# Mutating a minibinder against an FeS cluster biogenesis protein

Our target was an FeS cluster biogenesis domain-containing protein from Bacillales.

Target sequence: MNVKFSDRAVERLNQEPAIAYQLNPSLGGCSIGADWVTFVGMKELGSEMEQQLLSTNFKPVLLGHKSDHLFDEDLVLDFNPSKSTFILKSNSQIYTAYMKLEYRN

Starting minibinder: MSEEERIAERILRLVRRGEGRDEAIELLRELKRRMSELPPDDESEEAREKRRLHKRLARMLYVEIFRRGQRDLLIIFREIFLEDQ

A model of the two together, with the target as the first chain:
């Protein structure tokens, strides 16, 4: 399972301090207006257990535990500069077009 | 239409109506059981197509349960589909 970052996603993410990213299906709950997939920047590695490390053309991406059951094998992470949002998709469908990069304490 | 698709459609109806939580749980377990009958190392084209279908159905259910705010059902979904086997 892999994620290909588009050139414009890489250009945008090079402006961020993150050294890795997480993609997790959201539970909702206390999340306000959240998309069903969260996109989180990480400033250090090794704190998240039971996550799957994905192959990428850019920085490492961690996928939530067993979340590969929800996604196709080949993923694309793109950026929409007009809306300042990230897009998660595969060749056959768009999973979401409205992810925002988040940082958690 | 496959049996997995029929089961998923019935779950979607229950979720959209906000009714029959126990029935929805039983159908989620049945769906997972049927999906697990596909050997994980079967590399045939037929098996690959079925895996793509299973992922699509699981995703559709996740998104609908999430959008309806049915957090308790979503937690159970994650236990059934995203738990180590």
């Amino acid at each position: 399972m892999n994620v290909k970052f588009s050139d414009r996603a890489v250009e945008r993410l090079n402006q961020e301090p993150a050294i890795a990213y997480q993609l997790n299906p959201s539970l909702g709950g206390c999340s306000i207006g959240a998309d069903w997939v969260t996109f989180v920047g990480m400033k250090e590695l090794g704190s998240e257990m039971e996550q799957q490390l994905l192959s990428t053309n850019f920085k490492p991406v961690l996928l939530g535990h067993k979340s590969d059951h929800l996604f196709d094998e080949d993923l694309v992470l793109d950026f929409n500069p007009s809306k300042s949002t990230f897009i998660l998709k595969s060749n056959s469908q768009i999973y979401t077009a409205y992810m925002k990069l988040e940082y958690r304490n | 239409m496959s049996e997995e698709e029929r089961i998923a459609e019935r779950i979607l109806r229950l979720v959209r109506r906000g009714e029959g939580r126990d029935e929805a749980i039983e159908l989620l377990r049945e769906l997972k059981r049927r999906m697990s009958e596909l050997p994980p190392d079967d590399e045939s084209e037929e098996a690959r197509e079925k895996r793509r279908l299973h992922k699509r159905l699981a995703r559709m259910l996740y998104v609908e349960i999430f959008r309806r705010g049915q957090r308790d059902l979503l937690i159970i979904f994650r236990e059934i589909f995203l738990e180590d086997q």

Every structure and binding effect I describe was computed, and none was measured.

## Trial 1: Y62L/R71M

Engineered into the starting design, Y62L/R71M greatly loosened predicted binding. The binder's Y62 had nestled against target residues P25, W36 and L70 and hydrogen-bonded to the S26 backbone, while its R71 leaned on target L27. Afterward, the binder could not be placed reliably. Leucine lacks tyrosine's ring and hydroxyl, a plausible cost, though either mutation could have been responsible. The starting sequence remained the working design.

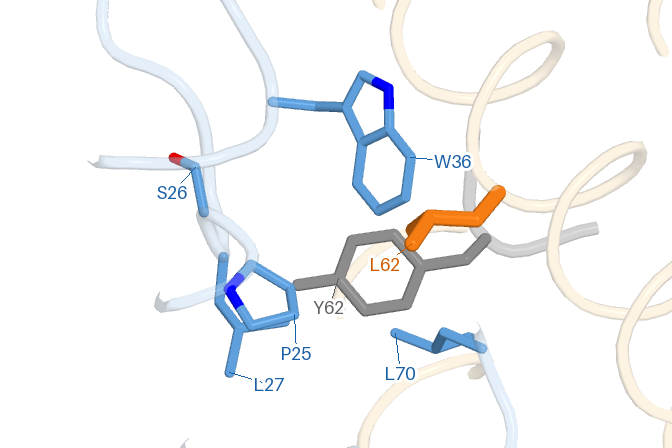
Y62L is shown with target P25, S26, L27, W36 and L70, with the old side chain gray, the new one orange and target residues blue. The close-ups each come from a single predicted structure, whose polar contacts are dashed; some don't hold up in repeat predictions, and the text doesn't count them.

## Trial 2: A58L

My read on A58L was a probable gain in predicted affinity. In the binder's third helix, alanine and leucine alike only grazed target H69 and L70, so direct contacts didn't explain it. Elsewhere, the backbone of binder F81 gained a hydrogen bond to target H69, perhaps through a small shift in fit. A58L was carried forward.

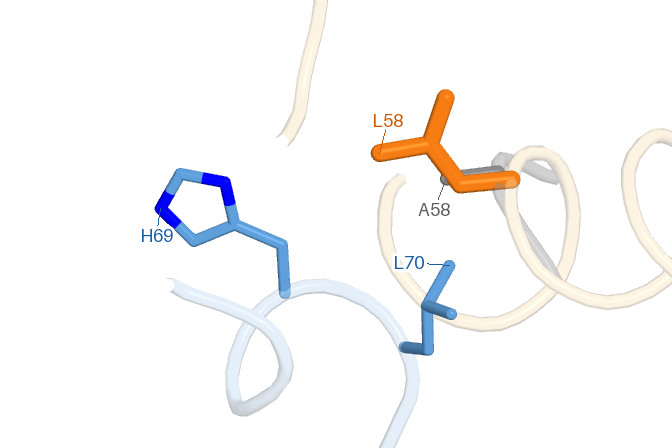
A58L appears beside target H69 and L70.

## Trial 3: L74Y/F81S

When L74Y/F81S was introduced into the working design, modelled binding was greatly weakened. Binder L74 had rested against target L27, and binder F81 had made that backbone bond. No dependable arrangement emerged for the variant. Tyrosine may have crowded a spot suited to leucine, or serine may have removed useful bulk.

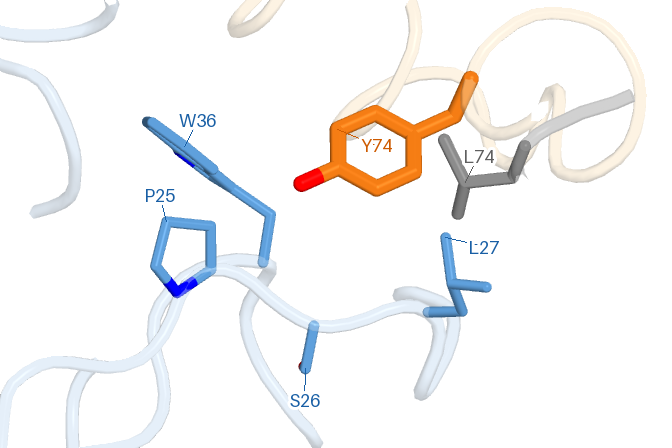
L74Y appears with target P25, S26, L27 and W36.

## Trial 4: F77D/L82Y

The predicted consequence of F77D/L82Y was much weaker binding. The binder's F77 and L82 had both covered target L70, with L82 also reaching target K66. The new complex was too uncertain to interpret. I suspect the cost of placing charged aspartate against leucine, but the tyrosine could also have contributed.

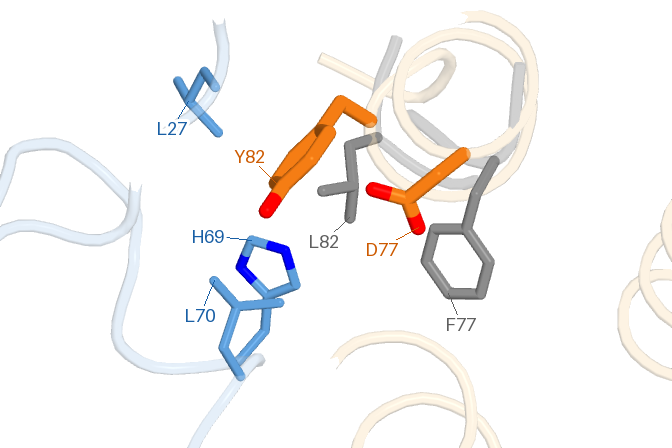
F77D/L82Y is shown with target L27, H69 and L70, the old binder overlaid on the new pose.

## Trial 5: R52E/R78F

The R52E/R78F variant's computed affinity seemed far below the working design's. Binder R52 had no persistent partner on the target, whereas binder R78 had hydrogen-bonded to the target's P25 backbone and lain along L27. The variant found no convincing placement. Phenylalanine's side chain cannot donate that bond, making R78F my likelier suspect.

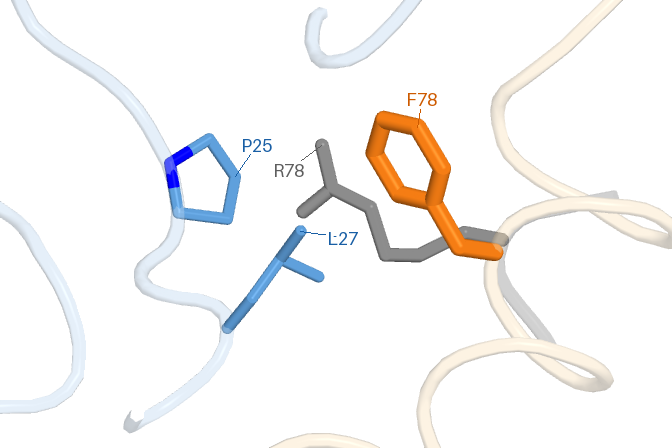
R78F appears with target P25 and L27.

## Trial 6: L58K/I75M

Built into the working design, L58K/I75M loosened predicted binding. Binder K58 hydrogen-bonded to target H69, and binder M75 settled against target L27, where both predecessors had made only glancing contact. However, binder F81 lost its backbone bond to H69. Perhaps the new contacts didn't repay the cost of restraining flexible side chains or partly burying a charge.

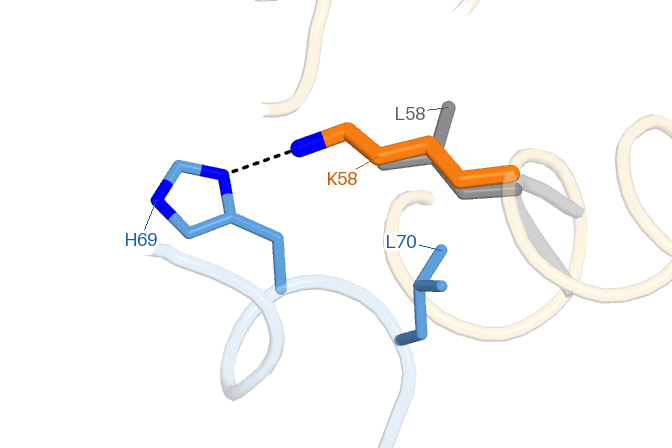
L58K appears beside target H69 and L70.

## Trial 7: R78K

I read R78K as a probable large loss in computed affinity. Lysine kept the positive charge but merely brushed target P25 and L27. The hydrogen bond to the P25 backbone disappeared, as did binder F81's bond to target H69. This single mutation suggested that charge wasn't enough: arginine's reach and broad, hydrogen-donating guanidinium group apparently mattered.

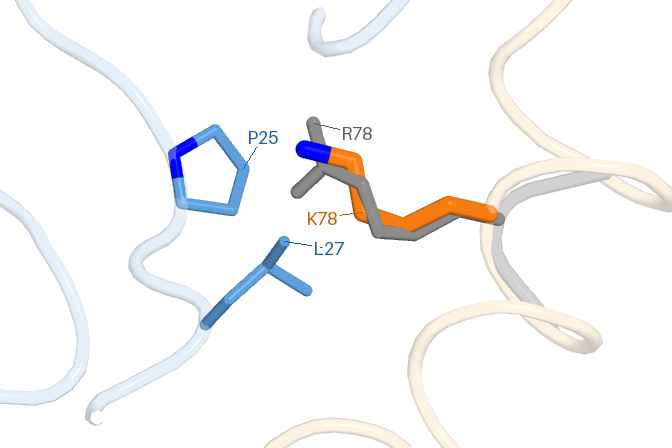
R78K appears with target P25 and L27.

## Trial 8: L82T/E83G

When L82T/E83G went into the working design, predicted binding improved greatly. Binder L82 had contacted target K66 and L70, and the smaller threonine kept only K66. Glycine gave up binder E83's faint contact with target H65 and K66.

The gains appeared elsewhere: binder L58 settled against target H69, binder I75 met target L27, and binder R78 hydrogen-bonded to target H65. Binder F81's backbone bond vanished, so it was apparently dispensable. Trimming the end of the fourth helix may have let the whole face seat better. Both mutations were carried forward.

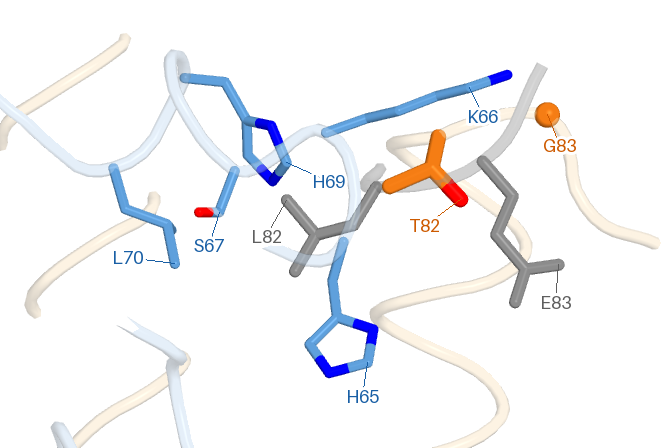
L82T/E83G appears with target H65, K66, S67, H69 and L70.

## Trial 9: E45P/R78M

The modelled consequence of E45P/R78M was sharply weakened binding. Binder E45 had made no lasting target contact, while binder R78 had engaged target P25, L27 and H65. The variant's position was unresolved. Methionine could not replace arginine's hydrogen bonds, although proline might also have disturbed the third helix.

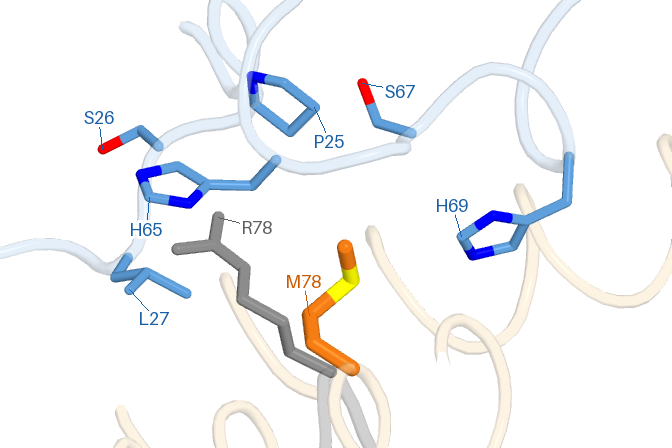
R78M appears with target P25, S26, L27, H65, S67 and H69.

## Trial 10: V63Y/F81S

Predicted affinity for V63Y/F81S appeared far lower than the working design's. Binder V63 had sat against target W36, and binder F81 against target H69. No trustworthy complex emerged afterward. Tyrosine may have been too large beside the tryptophan, or serine too small to cover the histidine.

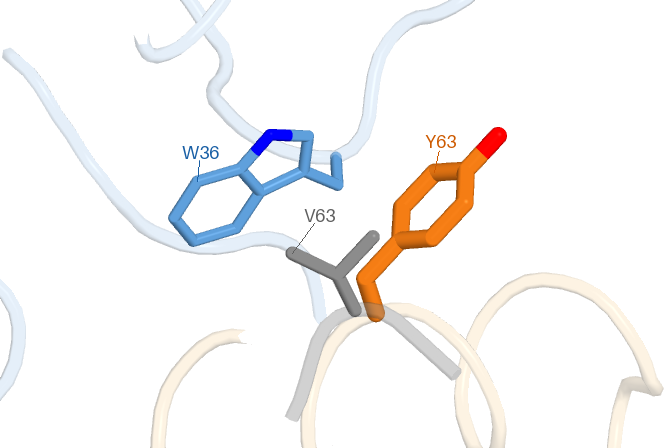
V63Y appears beside target W36.

## Trial 11: I75M/T82L

Added to the working design, I75M/T82L greatly loosened computed binding. Methionine only skimmed target L27, where isoleucine had fitted closely, and binder L82 met target L70 instead of K66. Binder L58 also lost its packing with target H69, and binder R78 its hold on target H65. That reversal fitted the idea that a smaller residue at 82 helped seating, though I75M clouded the comparison.

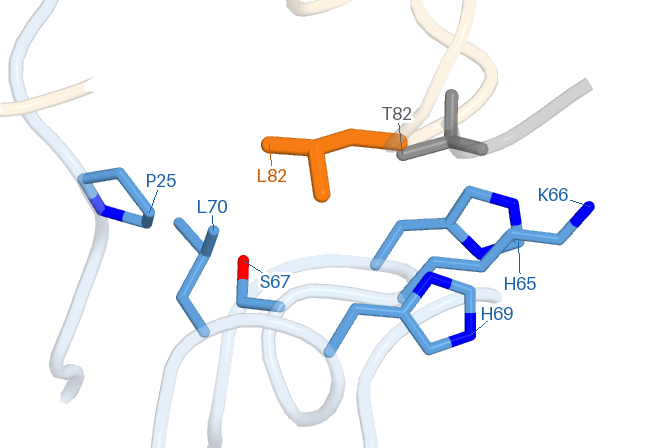
T82L appears with target P25, H65, K66, S67, H69 and L70.

## Trial 12: R78K/F81E

My read on R78K/F81E was a probable steep drop in predicted affinity. Binder R78 had bonded to target P25 and H65, and binder F81 had covered target H69. The new contacts could not be assigned with confidence. Lysine had already fared poorly alone in an earlier design, so I couldn't tell what glutamate contributed.

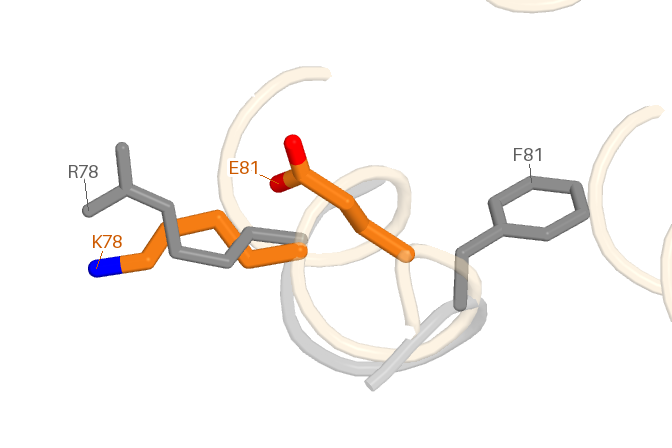
R78K/F81E is shown with the old binder overlaid on the new pose and no target residue near enough to draw.

## Trial 13: I75V

When I75V was introduced, modelled binding was left essentially unchanged. Valine lay against target L27 just as isoleucine had. Both are branched and hydrophobic, and the extra carbon apparently added little. The working design kept I75.

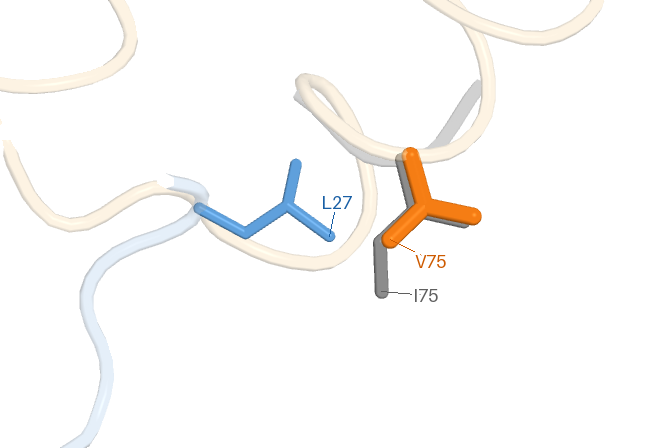
I75V appears beside target L27.

## Trial 14: R59T/G83E

The predicted consequence of R59T/G83E was strengthened binding. Binder R59 had contacted target W36 and Y95 and hydrogen-bonded to Q93. Threonine let go of Q93, kept the aromatic neighbors, and bonded to the target's L70 backbone, as arginine had in the starting design. The restored binder E83 made no consistent target contact. A short hydroxyl-bearing side chain may have suited position 59 by sacrificing less flexibility, but neither mutation was tested alone. Both were carried forward.

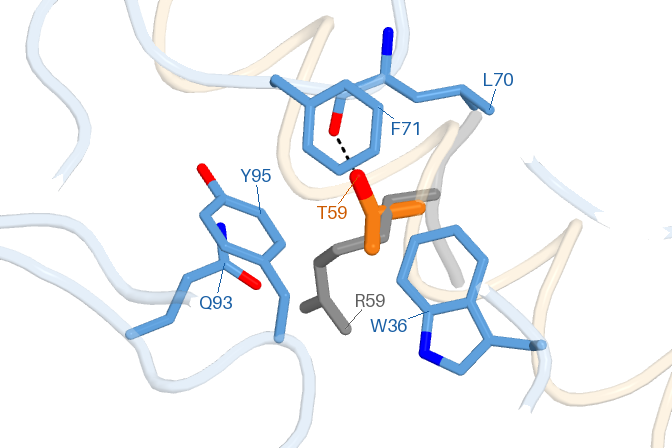
R59T appears with target W36, L70, F71, Q93 and Y95.

## Trial 15: K55L

The K55L variant's expected affinity seemed far below the working design's. Binder K55 had hydrogen-bonded to the backbones of target D68 and F71 and rested against F71. With leucine, the binder adopted a different pose, putting that residue against target M49, Q51 and L53. I inferred that lysine's amino group had helped fix the binder's orientation.

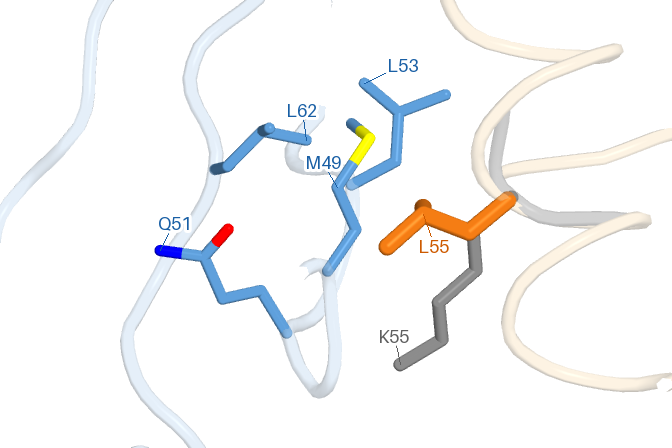
K55L is shown with target M49, Q51, L53 and L62, the old binder overlaid on the new pose.

## Trial 16: K55V/F81S

Engineered into the working design, K55V/F81S loosened predicted binding. The pose changed again: binder V55 met target Q51 instead of D68 and F71, while binder S81 lost phenylalanine's contact with target H69. Valine's side chain, like leucine's, offered no hydrogen bond donor, though the missing ring could also have mattered. Neither mutation was kept.

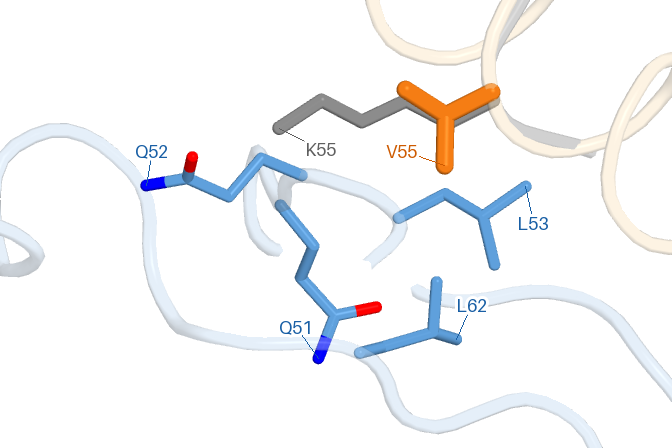
K55V is shown with target Q51, Q52, L53 and L62, the old binder overlaid on the new pose.

## What this target wants from a binder

The best design came from trial 14. It carried A58L/R59T/L82T, with position 83 back at glutamate, and was predicted to bind far better than the start, through a confidently modelled interface.

Final sequence: MSEEERIAERILRLVRRGEGRDEAIELLRELKRRMSELPPDDESEEAREKRRLHKRLLTMLYVEIFRRGQRDLLIIFREIFTEDQ

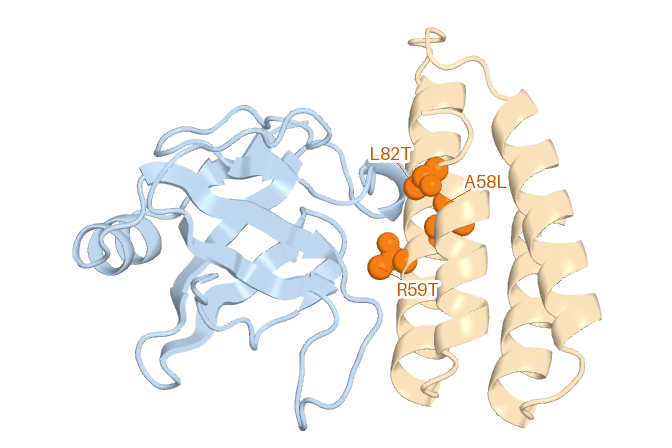
The whole final complex shows the target in pale blue, the binder in pale orange and side chains that differ from the start as orange spheres.

The predictions favored hydrogen bonds from the binder's third and fourth helices to the target's backbone: K55 to target D68 and F71, T59 to L70, Y62 to S26, and R78 to P25. Single mutations made the clearest cases for lysine at 55 and arginine at 78, which also reached target H65.

Around those bonds, they favored well-fitted hydrophobic side chains. Binder Y62, V63 and F66 covered target W36, although F66 was never varied. Binder L74 and either isoleucine or valine at 75 met target L27, binder F77 met target L70, and binder L58 and F81 met target H69. Compact threonines at 59 and 82 accompanied gains, each alongside another mutation.

The predictions argued against lysine at 78 and nonpolar replacements at 55. Less directly, because the mutations came in pairs, they discouraged extra bulk at 63, 74 or 82 and the loss of aromatic rings at 62, 77 or 81.